An arginine flanked by greasy side chains marks one edge of a mostly helical site on our target, a DUF3572 family protein from Pseudomonadota. The starting design is an 80-residue minibinder that lays its second and third helices across this site.

Target sequence: MARPGKKPSALDREAAEAIALQGLTFLAEDAARMLRFLKLTGLELDEVRGRAGTPELSLAVLEHLAGDESLLLVFAASRGVAAESVSRAIALLDGAHL

Starting binder: MSAEERFERYIEEALAEIERLLRRARRDEAHRRMLRRLRRALERLRREGFDADEFIALEAVIFALKLIGREIDREERRRR

Backbone model:
């Protein structure tokens, strides 16, 4: 009752966006990680910059992390967060679509 | 101006921006850790020299810095 199906609040979305920012900076810290992100998503860096501040960019980053288990575990360890917080952030940002 | 000269200039500007943001984010350890990690990434790029992949990496760091700066600006407005 309390959690599933509940519409995310602005605070929940803000927390999910904070995790996405940590994800983006984690990718930017390593040239190989950033280049792999761009290659696998098919995005050019100009397109990434044009999506600044959008949930679409946040989702692209989070989904990239979630889709690569070893990368996800490195990210989670380096930031001191639980790996499932990435999946939770995806659900929060994706659940706001309609 | 050569692409190599532009690369070096952008690194210097990004390092200066990191130092400015670190002074503003004194009580925000999460942002400070991100800024310090990006500073190390820039120092590696400077040592390794210029090529096309390193230019893309540099631009990605600059973009991440702009996003962190926007978050610091937003938090300062809320706390005032």
């Amino acid at each position: 009752m309390a959690r599933p199906g509940k519409k995310p609040s602005a605070l929940d979305r803000e927390a999910a966006e904070a995790i996405a920012l940590q994800g983006l900076t984690f990718l930017a810290e390593d040239a190989a990680r950033m280049l792999r992100f761009l290659k696998l998503t098919g995005l050019e860096l100009d397109e990434v910059r044009g999506r600044a501040g959008t949930p679409e960019l946040s989702l692209a980053v989070l989904e990239h992390l979630a889709g690569d288990e070893s990368l996800l575990l490195v990210f989670a360890a380096s930031r001191g967060v639980a790996a499932e917080s990435v999946s939770r952030a995806i659900a929060l940002l994706d659940g706001a679509h309609l | 101006m050569s692409a190599e000269e532009r690369f070096e200039r952008y690194i210097e500007e990004a390092l200066a921006e990191i130092e400015r943001l670190l002074r503003r984010a004194r009580r925000d350890e999460a942002h400070r850790r991100m800024l310090r990690r990006l500073r190390r990434a820039l120092e590696r790029l400077r040592r390794e020299g210029f090529d096309a992949d390193e230019f893309i990496a540099l631009e990605a760091v600059i973009f991440a810095l702009k996003l962190i700066g926007r978050e610091i600006d937003r938090e300062e407005r809320r706390r005032r």

Every structure and binding effect here comes from computation, and none has been measured. Each trial alters the current lead, the best design so far, and its substitutions are carried forward only if they improve on it.

## Trial 1: M34N/I68Y

How does M34N/I68Y affect the binder's recognition of the target? Predicted recognition suffers badly. Binder M34 lies against target Q22 and T25, and binder I68 against target L21 and T25. With a short amide and a bulky ring in their places, the binder has no reliable placement. Either substitution could be responsible.

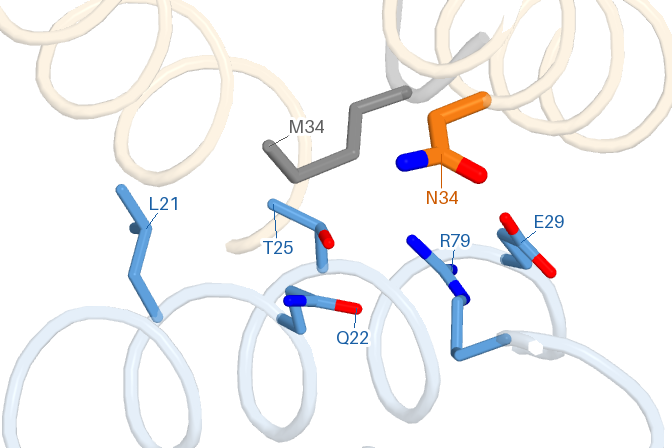
Binder M34N is shown near target L21, Q22 and T25, with the old side chain gray, the new one orange and target residues blue. The close-ups each come from a single predicted structure, whose polar contacts are dashed; only those that persist from model to model count as bonds in the text.

## Trial 2: E59K

Would E59K tighten or loosen the grip? The model has it loosening greatly. Binder E59, on the third helix, rests on target L45 and forms a salt bridge with target R49. Lysine only grazes both. Reversing the charge probably turns attraction to that arginine into repulsion.

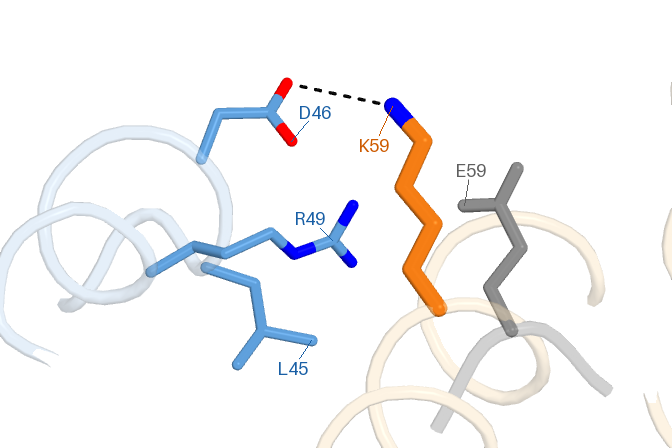
Binder E59K is shown with target L45, D46 and R49.

## Trial 3: E59R/F63L

What is the binding outcome of E59R/F63L? A predicted reduction. Binder R59 keeps the contact with target L45 and pairs with D46, but puts positive charge beside R49. Binder F63 touches target L24, V48, R49, A52 and L57, whereas leucine reaches only V48 and R49. The charge reversal is a plausible culprit, though the two effects cannot be separated.

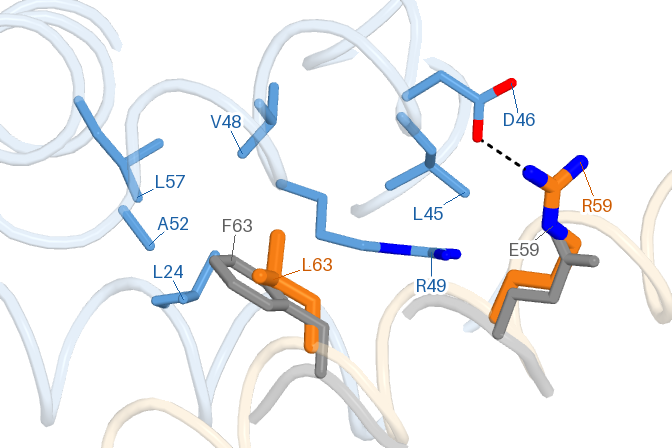
Binder E59R/F63L is shown with target L24, L45, D46, V48 and R49.

## Trial 4: R37L/R78L

Imagine a binder that differs from the current lead only by R37L/R78L. How would its affinity compare? It is predicted to be much lower. Binder R37 leans on target E29, close to the like-charged R79, while binder R78 forms a salt bridge with target E14. With both turned to leucine, no convincing complex emerges. Losing polar partners for the glutamates may outweigh any relief from repulsion.

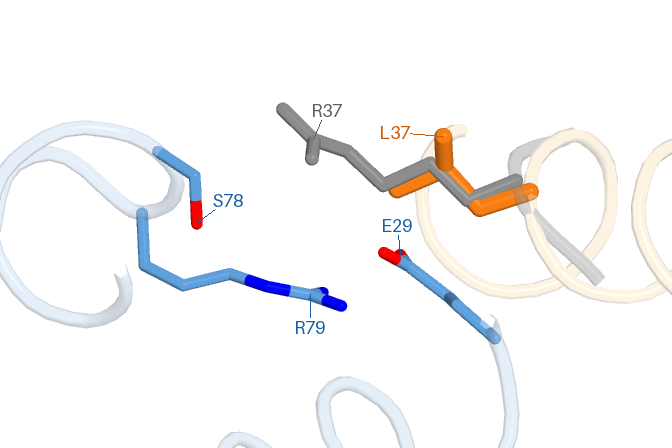
Binder R37L is shown with target E29, S78 and R79.

## Trial 5: A41E

Which way does binding move with A41E? Sharply downward, in the prediction. Binder A41, on the second helix, sits against target E29, and the glutamate variant finds no dependable fit. A longer, negative side chain would likely both crowd and repel E29.

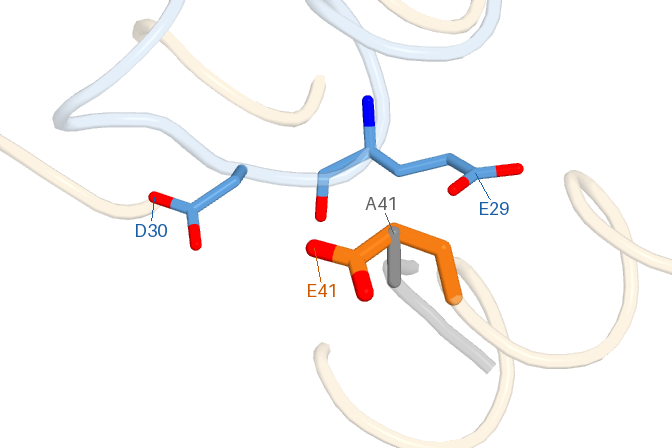
Binder A41E is shown with target E29 and D30.

## Trial 6: E59V/A60F

Is binding lower or higher after E59V/A60F? Far lower, as modelled. Valine cannot make binder E59's salt bridge with target R49, and phenylalanine needs much more room than binder A60 occupies against target M34. The binder's position becomes uncertain, and either change might explain that.

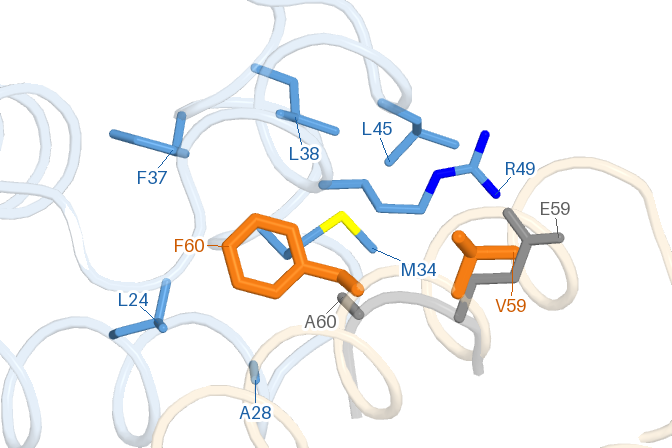
Binder E59V/A60F is shown with target A28, M34, L45 and R49.

## Trial 7: A30M

What does A30M do to recognition? Predicted recognition improves. Binder A30, on the second helix, has no consistent contact with the target, but methionine reaches Q22. Its long, flexible side chain seems to add enough packing to offset binder L38 losing touch with target A28 and E29. A30M joins the current lead.

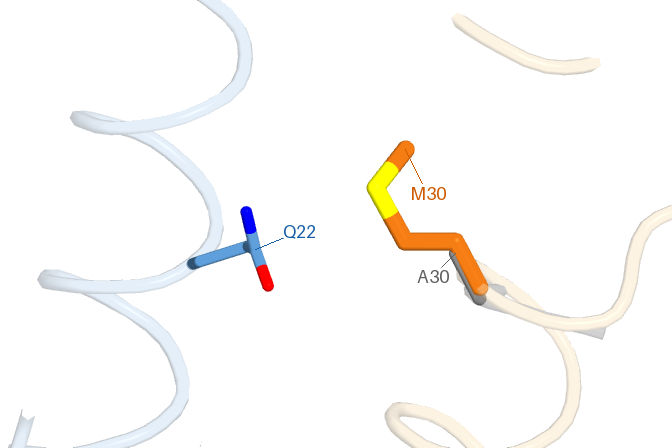
Binder A30M is shown with target Q22.

## Trial 8: D53N

Does D53N make the grip tighter or looser? Much looser, by computation. Binder D53, on the third helix, lies against target L35, and asparagine does the same. The main chemical difference is the missing negative charge, but the contacts do not explain the loss.

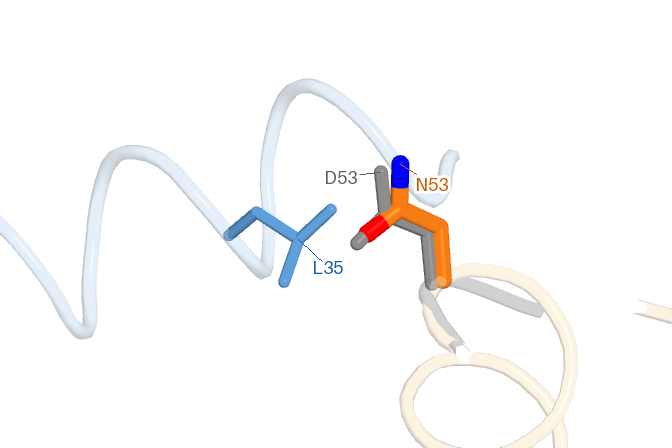
Binder D53N is shown with target L35.

## Trial 9: I56D

What becomes of binding with I56D? A large reduction is expected. Binder I56 makes a hydrophobic contact with target L35, and with aspartate there the model cannot dock the binder with any certainty. Pressing a charge against a leucine probably costs hydration and returns little.

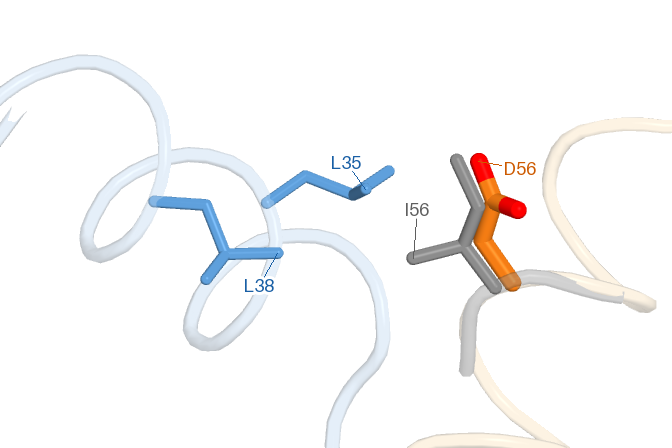
Binder I56D is shown with target L35 and L38.

## Trial 10: I56L

Suppose the only change is I56L. How does affinity compare? Predicted affinity is far below the current lead's. Yet binder L56 keeps target L35 and adds L38 and L45, while binder L67 picks up target A52. These gains do not account for the result. Perhaps the position needs isoleucine's particular branching as well as its greasiness.

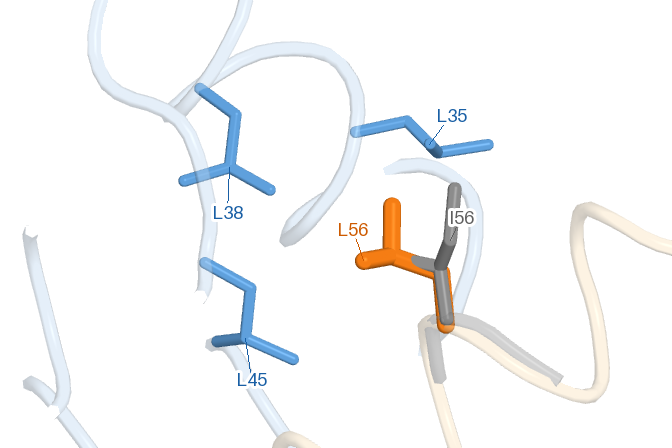
Binder I56L is shown with target L35, L38 and L45.

## Trial 11: R37F

In which direction does R37F shift binding? Computed binding falls steeply. In the current lead, binder R37 touches target E29, S78 and R79 and hydrogen bonds to the backbone of S78. Phenylalanine has no side-chain donor, and the variant lacks a trustworthy bound arrangement. This polar patch appears to want a hydrogen-bonding partner.

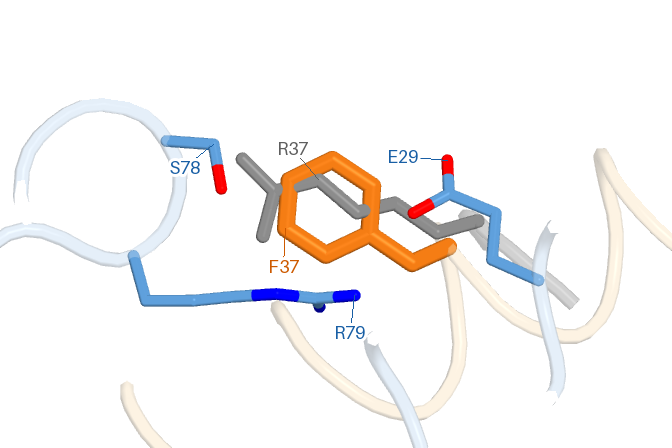
Binder R37F is shown with target E29, S78 and R79.

## Trial 12: A57I/A60H

Does A57I/A60H leave binding higher or lower? Much lower, the model predicts. Binder A57 meets target A31, and binder A60 meets target M34. With both enlarged, no clear binding mode remains. The third helix probably lies too close here for the added bulk, though neither substitution can be singled out.

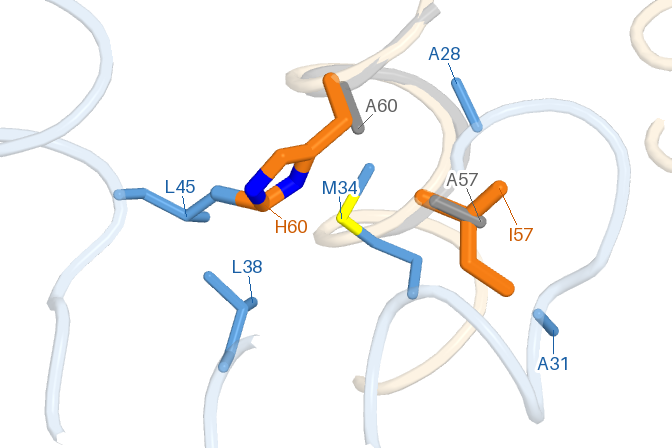
Binder A57I/A60H is shown with target A28, A31 and M34.

## Trial 13: F63E

How well does the binder recognise the target after F63E? Far less well, in the model. Glutamate forms a salt bridge with target R49 but gives up the ring's contacts with L24, V48, A52 and L57. Binder L67 gains target A52, while binder K66 now sits near the like-charged R49. An ion pair seems a poor substitute for covering this hydrophobic patch.

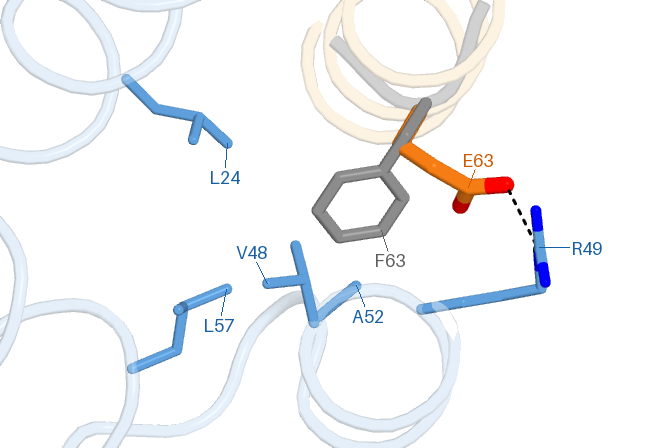
Binder F63E is shown with target L24, V48, R49, A52 and L57.

## Trial 14: F63I

Would F63I strengthen or weaken the hold? It is predicted to strengthen it. Isoleucine trades the ring's wider reach for contact with just target V48 and R49, and binder L67 gains target A52. A compact hydrophobic residue may let the helix seat better. Leucine touches the same residues in trial 3, so E59R or side-chain shape may explain the difference. The current lead becomes A30M/F63I.

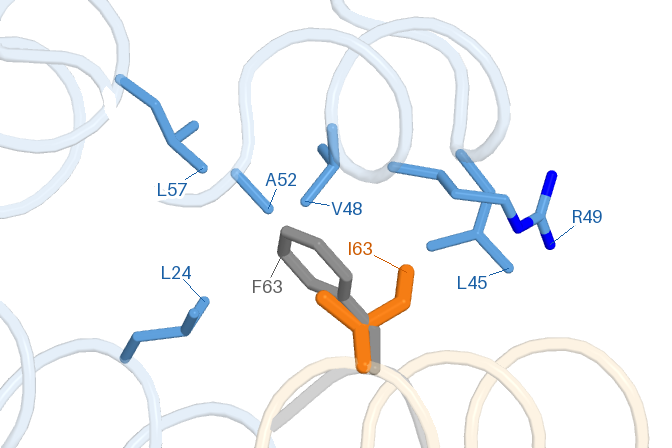
Binder F63I is shown with target L24, V48, R49 and A52.

## Trial 15: R44Y/E59I

What outcome follows from R44Y/E59I? A large drop in predicted binding. Binder R44 hydrogen bonds to the backbone of target E29, and binder E59 pairs with target R49. Both charged residues go at once, leaving the complex poorly defined. The blame cannot be divided, but the result fits the earlier losses on replacing E59.

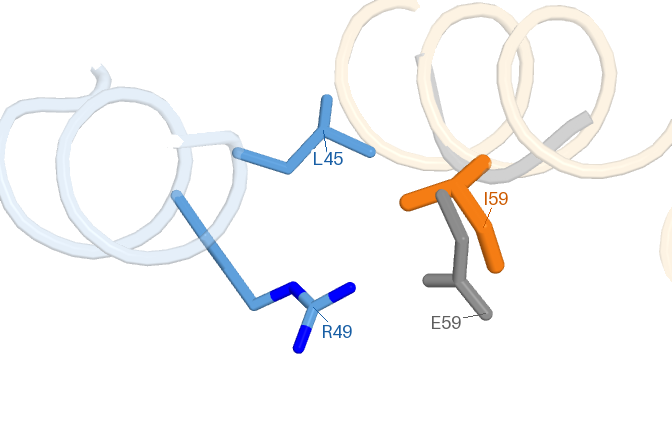
Binder E59I is shown with target L45 and R49.

## Trial 16: D53I

Picture the current lead with D53I alone. Where does its affinity stand? Much lower, as computed. Isoleucine keeps the aspartate's contact with target L35 and adds A31, so the contacts again offer no explanation. Since asparagine also fares poorly, the negative charge may matter, perhaps to the binder's own helix.

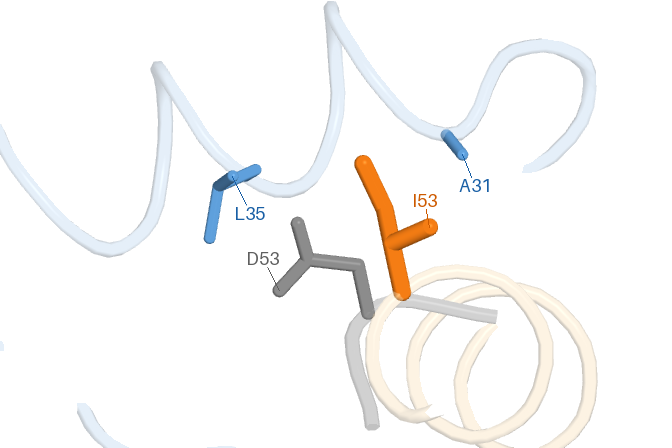
Binder D53I is shown with target A31 and L35.

## Trial 17: A57G

Does A57G move binding up or down? Predicted binding stays about level. Binder A57 rests on target A31, whereas glycine merely brushes A28 and A31. Elsewhere, binder R70 gains a hydrogen bond to the backbone of target A52. The methyl group seems dispensable, or its loss is offset, and the current lead keeps alanine.

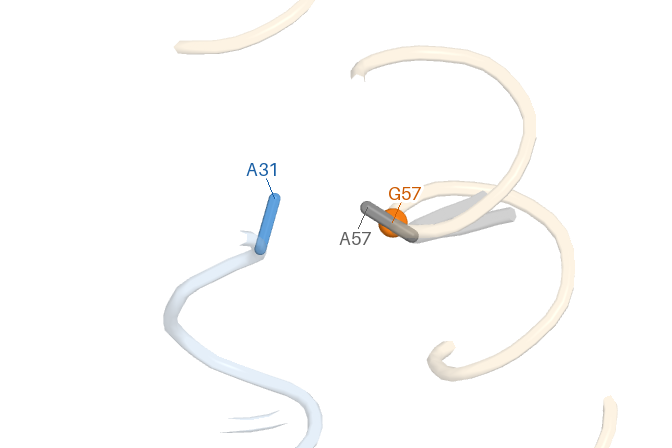
Binder A57G is shown with target A31.

## Trial 18: M34E/R37H

Is binding lower or higher after M34E/R37H? Higher, by prediction. Binder E34 keeps methionine's contacts with target L21, Q22 and T25, and adds a hydrogen bond to Q22 and a salt bridge with R79. Binder H37 gives up arginine's bond to the backbone of target S78, but hydrogen bonds to E29 and rests on R79 without arginine's full positive charge.

Elsewhere, binder H31 gains target L21 and binder R70 bonds to the backbone of target A52, while binder V61 loses target A28. Better charge matching around R79 is a plausible reason for the gain, though the credit belongs to the pair. Both substitutions are kept.

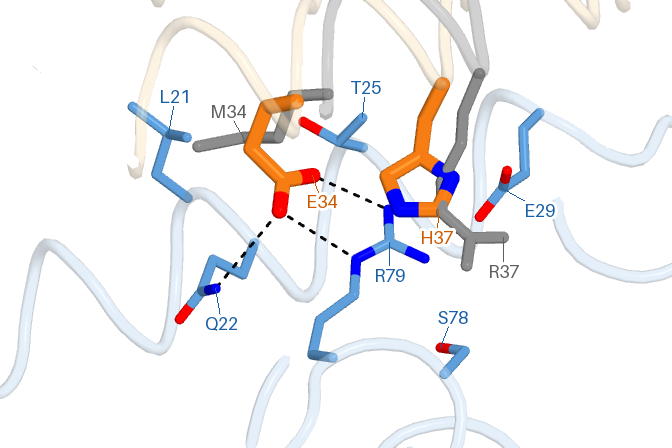
Binder M34E/R37H is shown with target Q22, T25, E29, S78 and R79.

## What the target asks for

The best design carries A30M/M34E/R37H/F63I and is predicted to bind far better than the starting binder.

Its sequence: MSAEERFERYIEEALAEIERLLRRARRDEMHRRELRHLRRALERLRREGFDADEFIALEAVIIALKLIGREIDREERRRR

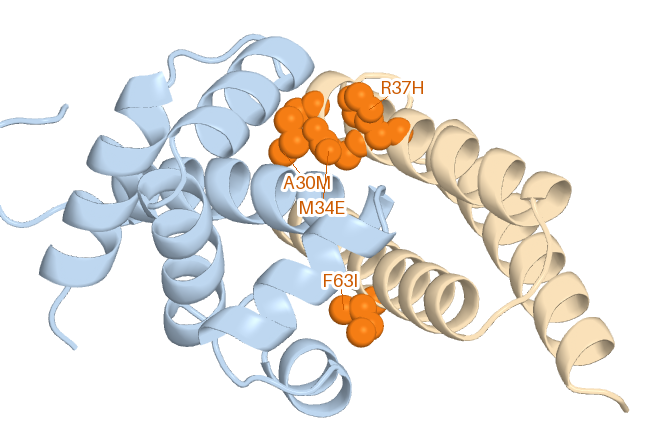
The whole final complex is shown with the target pale blue, the binder pale orange and the side chains that differ from the start as orange spheres.

On the binder's second helix, the predictions favor methionine at 30, reaching target A18 and Q22, and the combination of E34 and H37 facing target Q22, E29 and R79. They favor keeping alanine at 41 beside target E29, whose backbone also accepts a hydrogen bond from binder R44.

On the third helix, they favor aspartate at 53 and isoleucine at 56 against target L35, small residues at 57 and 60, glutamate at 59 for target R49, and isoleucine at 63 against target V48 and R49. Binder L67, I68 and E71 cover target L21, and binder R78 pairs with target E14, though none of these is tested alone.

The predictions argue against positive charge at binder position 59, acids at 41, 56 or 63, and a purely hydrophobic residue at 37. They also caution against judging by contacts alone, since I56L and D53I both touch more of the target and both fare much worse.